Substitutions in a minibinder against a peptidase C39-like domain

The target is a bacterial peptidase C39-like domain-containing protein.

Target sequence: MDKWIKYNPNPKERRVGDCAIRACCKATGRTWNEVFDDLVQIAYRQKDVLSANKVWGEYLADNGYVRYEPDYPMDVYKFCCNFPHGTYVLGLDGHVVTVVDGRFYDTWDSSGKSVIYFWERG

The binder is a minibinder of 94 residues.

Starting sequence: GLSPAEREAEGERLFIQFAYRAGPPFRAYEAEGRFDEGFRARIRAVAEKQGRRWSDEELDLVIEYLRRRREAEPRKAELYAALVEFFEEVRARR

Here is the predicted structure of the unmutated complex.
């Protein structure tokens, strides 16, 4: 089952802890640098780090996303199967990934990670 | 044309989308079996919002699924009947 699309918008192709930037890049269509700059401004105002849920969450809300908080376990793979259309950003334990039309975009196969909450593009 | 099995699977997928968006209130009351007025009002709002996003064909598929679940799972019949009512109201307004 090929739900994973390899995706790394990092301009140096680094494998670092930039999952929030990566997910927001795919969710908005903007470059790594543009997303980084926007997240930094939000993080500065909130006095938090770019990876803080409230920092990149505010970014998504500003870009028309709506948050949902399910309480049933569903991993990224099953999410992709059940949501074959639309754009979503999935909050995972210690990670975040964007799903578009039933495919998740990540630097590694995160298909087995549990979805804790998600954002849907409105 | 979808086969009967395909219609059942698609109806189930649509119901899962609804249930997942409905979130903790839905799961908590579903697990407890309690269907009070507060829960009914919350689930109506989510059902109407979700139903407006579905086509007539998608509404028919999820309604068919829910009608079968009502028969198959009597303990949740009140919930399934309410959802059928709400989705039928959405469909009727088109």
């Amino acid at each position: 089952m090929d739900k994973w699309i390899k995706y790394n918008p990092n301009p140096k192709e680094r494998r670092v802890g930039d999952c929030a930037i990566r997910a927001c890049c795919k969710a908005t269509g903007r470059t790594w640098n543009e997303v980084f700059d926007d997240l930094v401004q939000i993080a500065y105002r909130q006095k938090d780090v770019l990876s803080a849920n409230k920092v990149w969450g505010e970014y998504l809300a500003d870009n028309g996303y709506v948050r949902y908080e399910p309480d049933y376990p569903m991993d990224v793979y099953k999410f992709c199967c059940n949501f074959p259309h639309g754009t979503y950003v999935l909050g995972l334990d210690g990670h975040v990934v964007t799903v578009v039309d039933g495919r998740f975009y990540d630097t590694w196969d995160s298909s087995g990670k549990s979805v804790i909450y998600f954002w849907e593009r409105g | 044309g979808l086969s009967p099995a395909e219609r059942e699977a698609e109806g189930e997928r649509l119901f899962i989308q609804f249930a997942y968006r409905a979130g903790p209130p839905f799961r908590a009351y579903e697990a407890e079996g309690r269907f009070d007025e507060g829960f009914r009002a919350r689930i109506r709002a989510v059902a109407e919002k979700q139903g407006r996003r579905w086509s007539d064909e998608e509404l028919d598929l999820v309604i068919e699924y829910l009608r079968r679940r009502r028969e198959a799972e009597p303990r949740k019949a009140e919930l399934y009947a309410a959802l059928v009512e709400f989705f039928e109201e959405v469909r009727a307004r088109r």

The target site spans a helix bearing Phe79 and Asn82, strands bearing Tyr68, Tyr88, Phe118 and Glu120, and loops that include Pro70 to Met74 and Phe83 to His85. All structures and binding outcomes here come from computer prediction, not measurement. Each step alters the binder and is compared with the working design, the best one so far.

Q: How does p.Arg13His fare in the binder's first helix?

A: It is expected to reduce affinity. Arg13 lies against target Asn82 and Pro84, whereas the histidine variant cannot be placed reliably. A shorter, stiffer side chain may fail to cover that surface. The starting design stays.

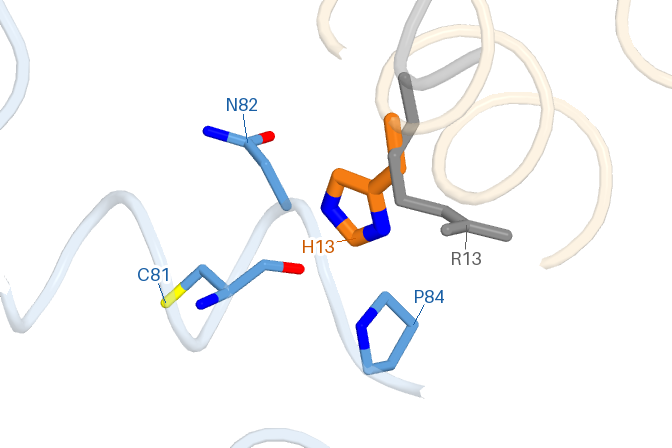
The p.Arg13His substitution beside target Cys81, Asn82 and Pro84, with the old side chain gray, the new one orange and target residues blue. These views use one predicted model apiece and draw its polar contacts as dashes; some don't hold up in repeat predictions, and the text doesn't count them.

Q: What does p.Ile16Ala do, one turn along that helix?

A: The predicted effect is strongly negative. Ile16 rests on target Asn82, and with alanine the complex has no dependable arrangement. A lone methyl group probably leaves too little to touch the target, and it is not kept.

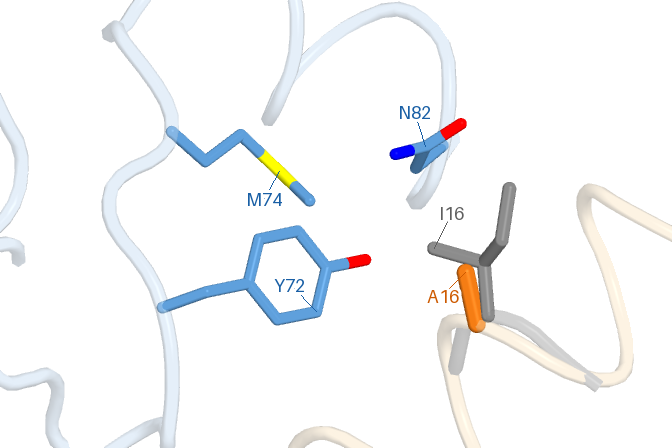
The p.Ile16Ala substitution near target Tyr72, Met74 and Asn82.

Q: What follows from p.Ile16His + p.Arg21Met?

A: The pair is expected to hurt badly and is dropped. Besides Ile16's contact with target Asn82, it puts at risk those of Arg21, which leans on target Tyr68 and Phe83, hydrogen-bonds to Tyr88 and forms a salt bridge with Glu120. Methionine has no charge for that bridge, but the variant's placement is uncertain and neither substitution can be blamed alone.

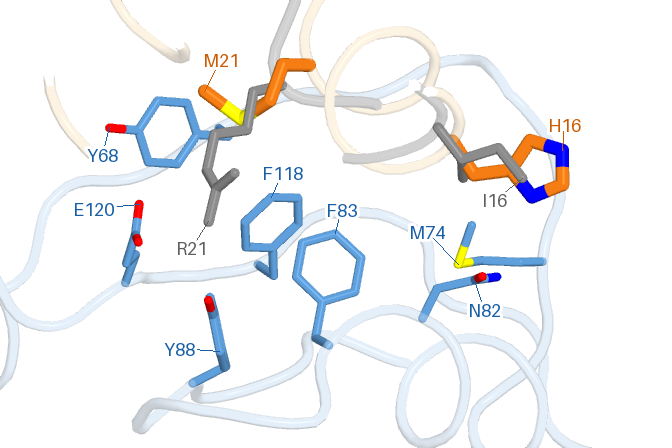
The p.Ile16His + p.Arg21Met pair with target Tyr68, Asn82, Phe83, Tyr88 and Glu120.

Q: What about p.Arg21Lys alone?

A: It is expected to enhance affinity greatly. Lysine keeps the salt bridge to target Glu120 and the contact with Tyr68, trading Phe83 and the Tyr88 hydrogen bond for Phe118. Binder Arg53 also settles against Glu120 and hydrogen-bonds to the backbone of target Arg121. The slimmer positive side chain may let the neighboring loop seat better. This becomes the working design.

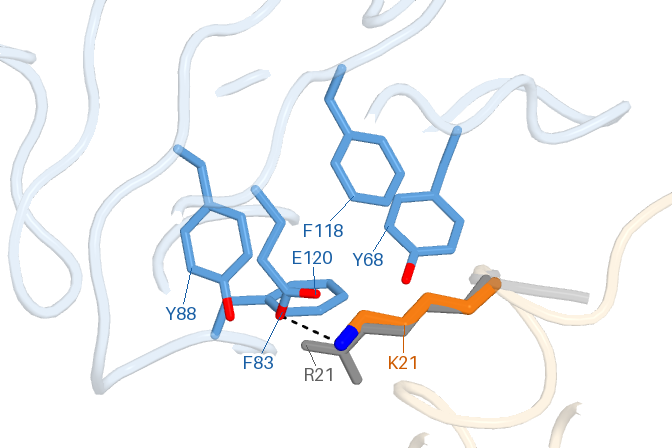
The p.Arg21Lys substitution among target Tyr68, Phe83, Tyr88, Phe118 and Glu120.

Q: How does p.Tyr20Lys + p.Glu58Asp compare?

A: A large loss of affinity is predicted, so both are discarded. Tyr20, in the first helix, nestles among target Pro70, Tyr72, Met74, Phe79, Phe83 and Phe118, while Glu58, in the fourth, only grazes His85. The variant yields no trustworthy complex. Putting a charge into that hydrophobic pocket is the likelier cause, though the pair does not prove it.

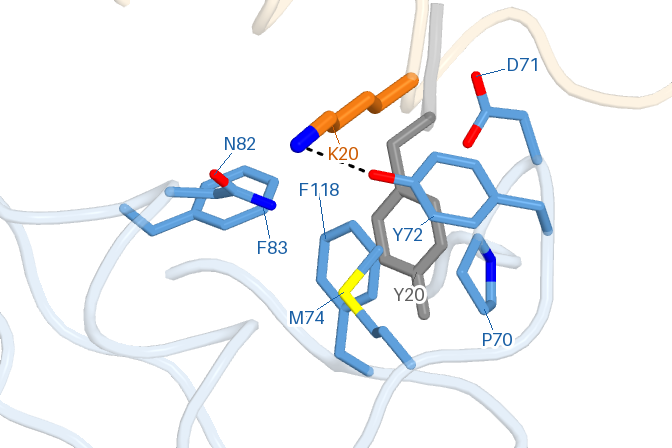
The p.Tyr20Lys substitution with target Pro70, Tyr72, Met74, Phe83 and Phe118.

Q: What happens with p.Gln17Arg in the first helix?

A: It is expected to hurt severely. Gln17 hydrogen-bonds to the backbone of target Asn82 and lies against Phe83. With arginine the binder's position becomes uncertain, perhaps because the longer, charged side chain cannot fit the same space. Glutamine stays.

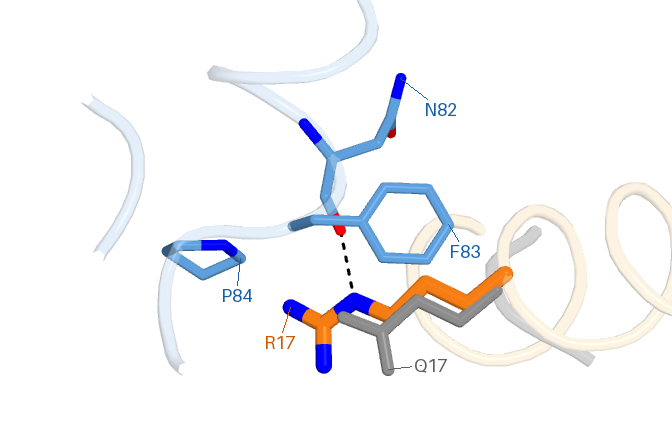
The p.Gln17Arg substitution beside target Asn82, Phe83 and Pro84.

Q: What is the effect of p.Arg53Met, in a binder loop?

A: The predicted effect is negative. Methionine still touches target Glu120 but loses arginine's salt bridge to it and the hydrogen bond to the Arg121 backbone. Those polar contacts appear to go uncompensated here, and the working design stands.

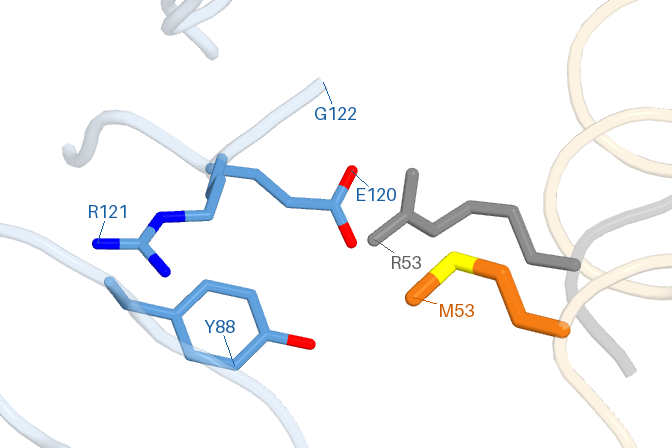
The p.Arg53Met substitution near target Tyr88, Glu120, Arg121 and Gly122.

Q: How does p.Gln17Asp turn out?

A: It is expected to reduce affinity sharply and is set aside. Glutamine's contacts with target Asn82 and Phe83 give way to an unresolved placement. Aspartate is shorter and normally cannot donate a hydrogen bond, so it probably makes a poor partner for a backbone carbonyl.

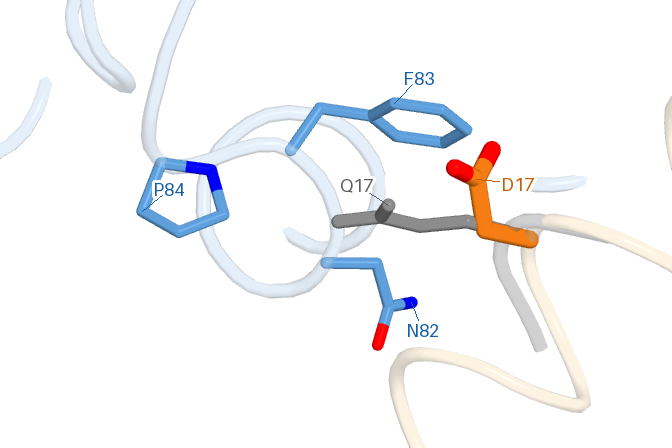
The p.Gln17Asp variant laid onto the earlier design's pose, with target Asn82, Phe83 and Pro84.

Q: And p.Gln17Asn?

A: The predicted effect is again strongly negative, and glutamine remains. Asparagine preserves both the hydrogen bond to the target Asn82 backbone and the Phe83 contact, but binder Ile16 loses touch with Asn82. The shorter amide may shift the helix to reach its partner, suggesting that length matters along with chemistry.

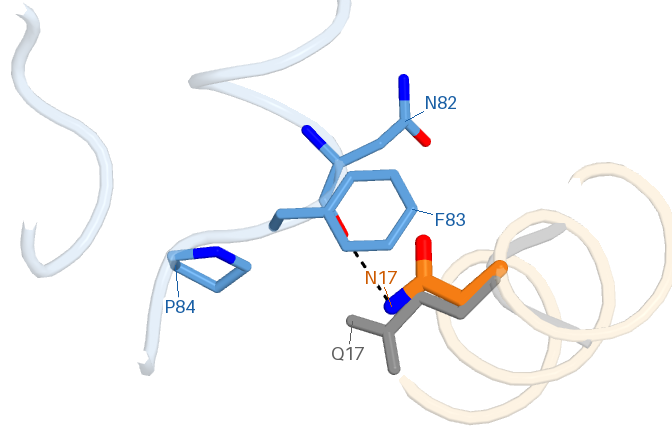
The p.Gln17Asn substitution beside target Asn82, Phe83 and Pro84.

Q: What comes of p.Ala19Gln + p.Arg53Pro?

A: Together they are expected to help, and both enter the working design. Position 19, in the first helix, has no lasting target contact before or after, and proline gives up Arg53's contacts with target Glu120 and Arg121. However, the backbone of binder Gly51 now hydrogen-bonds to Glu120, and Tyr20 gains a hydrogen bond to the target Tyr72 backbone. Proline may shape the loop in a way methionine does not, but its share cannot be separated from that of Gln19.

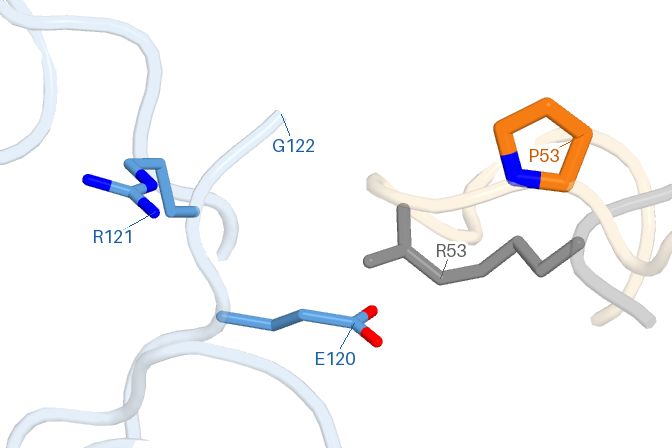
The p.Arg53Pro substitution near target Glu120, Arg121 and Gly122.

Q: How does p.Ile16Leu + p.Tyr20Phe perform?

A: Affinity is expected to fall, so neither is kept. Leucine still meets target Asn82, and phenylalanine touches the same pocket residues as tyrosine. What disappears is hydrogen bonding to the backbones of target Tyr72 and Met74. That points to the missing hydroxyl, although leucine may contribute.

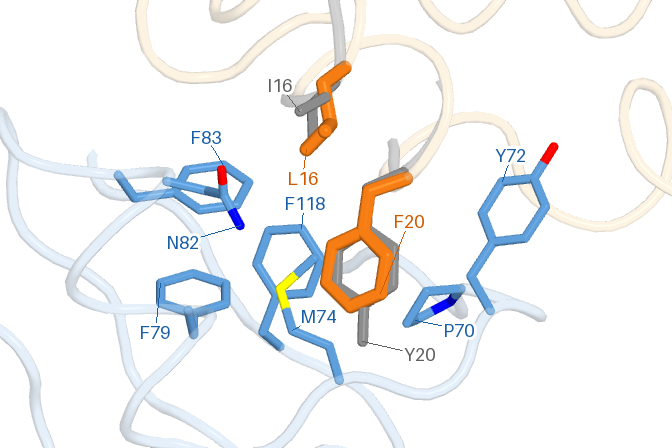
The p.Ile16Leu + p.Tyr20Phe pair with target Pro70, Tyr72, Met74, Phe79, Asn82, Phe83 and Phe118.

Q: What does p.Gln17Tyr do?

A: It is expected to hurt greatly and is left behind. The model no longer settles on a binding arrangement. A bulky ring probably cannot reproduce glutamine's fit against target Phe83 while also reaching the Asn82 backbone.

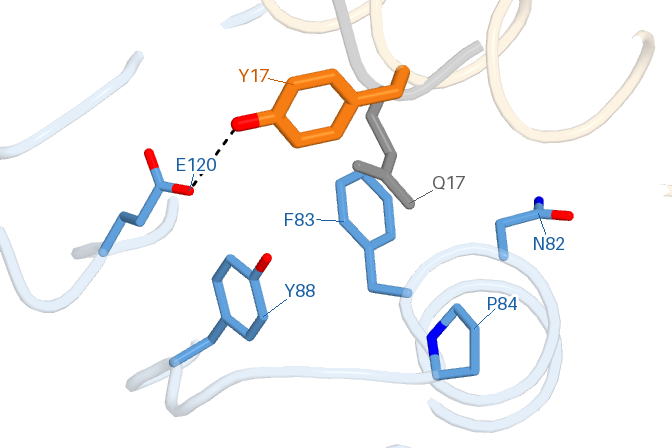
The p.Gln17Tyr substitution with target Asn82, Phe83, Pro84, Tyr88 and Glu120.

Q: How does p.Gln17Arg fare now that the working design carries Gln19 and Pro53?

A: The predicted effect is strongly negative, as before. Glutamine's hold on target Asn82 and Phe83 is again replaced by an unreliable placement, so the intervening substitutions do not seem to make room for arginine. Gln17 stays.

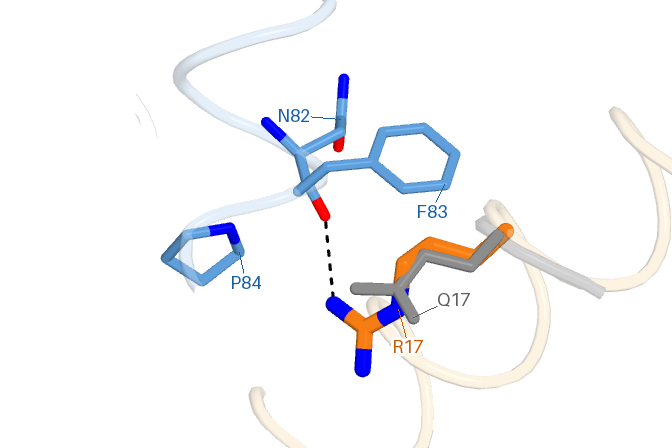
The p.Gln17Arg substitution with target Asn82, Phe83 and Pro84.

Q: What results from p.Ile16Ser?

A: It is expected to reduce affinity. Serine swaps isoleucine's packing on target Asn82 for a hydrogen bond. Binder Arg13 gains a hydrogen bond to the Asn82 backbone, and the backbone of binder Gln50 gains one to target Tyr68. These apparently do not repay the lost bulk, so isoleucine is retained.

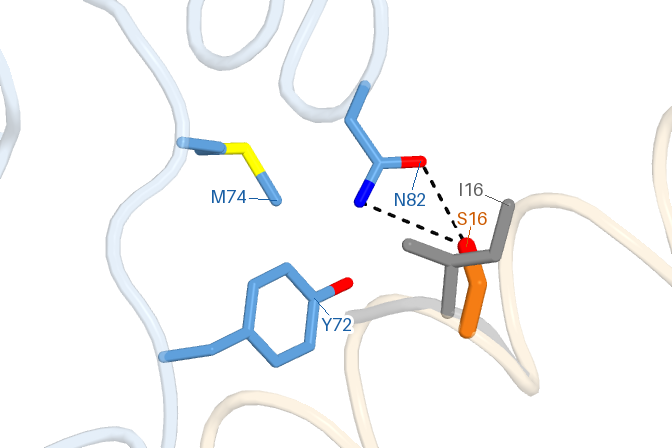
The p.Ile16Ser substitution near target Tyr72, Met74 and Asn82.

Q: What is the outcome of p.Tyr20Thr + p.Gln50Glu?

A: The pair is expected to hurt considerably and is dropped. Threonine keeps part of the pocket but loses target Tyr72, Phe79 and the backbone hydrogen bonds. Loop residue Gln50 only brushes target Tyr68 and Glu120, and glutamate there brings a like charge close to Glu120. Binder Lys21 also loses target Phe118, and binder Pro24 and Arg27 lose Asp71, despite new contacts from Ile16 to target Tyr72 and Lys49 to target Tyr68. An underfilled pocket and charge repulsion could both be responsible.

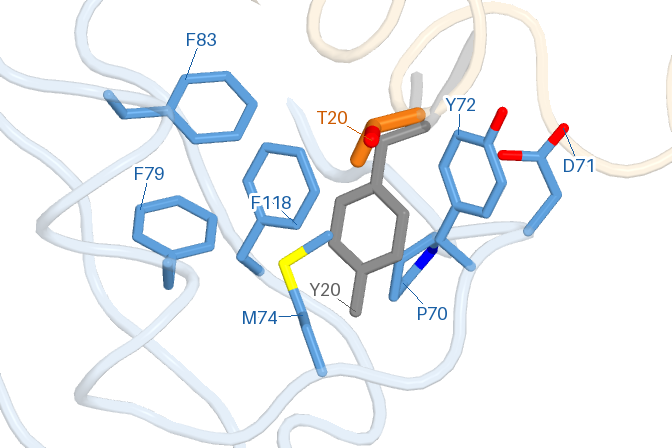
The p.Tyr20Thr substitution with target Pro70, Tyr72, Met74, Phe79, Phe83 and Phe118.

Q: How does p.Phe26Met, in the second helix, compare?

A: It is expected to enhance affinity and is carried forward. Neither side chain makes sustained contact with the target, so the contacts do not explain the result.

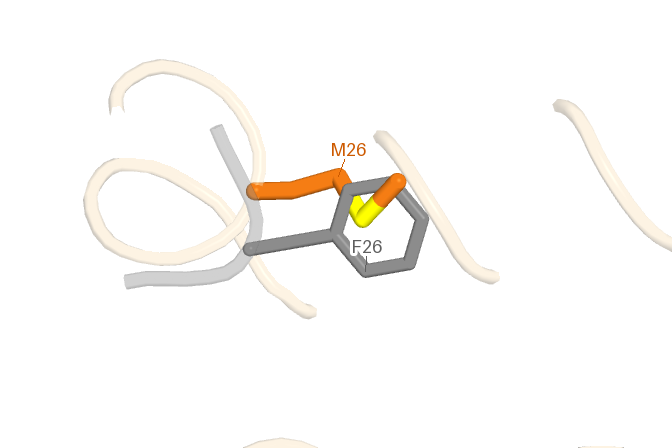
The p.Phe26Met substitution, with no target residue close enough to be drawn.

The best design overall carries p.Ala19Gln + p.Arg21Lys + p.Phe26Met + p.Arg53Pro. Its interface is modelled with confidence, and its predicted affinity is far better than that of the starting design.

Final sequence: GLSPAEREAEGERLFIQFQYKAGPPMRAYEAEGRFDEGFRARIRAVAEKQGRPWSDEELDLVIEYLRRRREAEPRKAELYAALVEFFEEVRARR

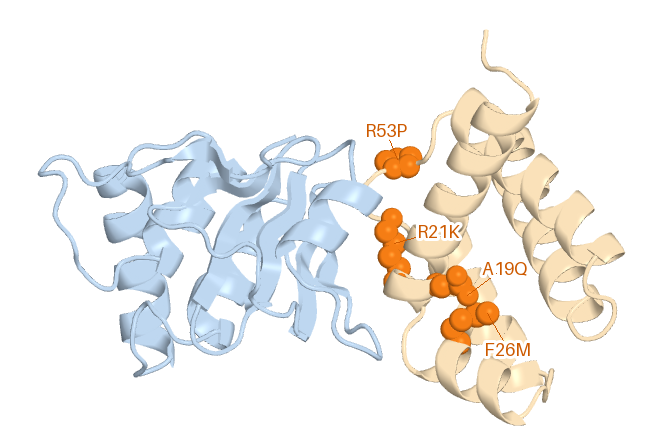
The whole final complex, with the target pale blue, the binder pale orange and side chains that differ from the start as orange spheres.

Against this target, the predictions favor an interface carried by the binder's first helix. Position 20 suits tyrosine, whose ring fills the hydrophobic pocket and whose hydroxyl can reach the target backbone at Tyr72 and Met74. Position 17 calls for glutamine, a neutral amide of suitable length for target Asn82 and Phe83. Position 21 does best with lysine, pairing with target Glu120 beside Tyr68 and Phe118. Arginine is preferred at 13 and isoleucine at 16, although Ile16 is not among the final design's main contacts.

Around this core, binder Pro24 and Arg27 meet target Asp71, the arginine through a salt bridge. The backbones of binder Gly51 and Arg52 hydrogen-bond to target Glu120, and Gly51 also to Tyr68, in a loop favored with Pro53 when Gln19 accompanies it. The predictions argue against replacing Gln17 or shrinking Ile16. From paired substitutions, they also caution against a small or charged residue at 20, an uncharged one at 21 and a negative charge near target Glu120.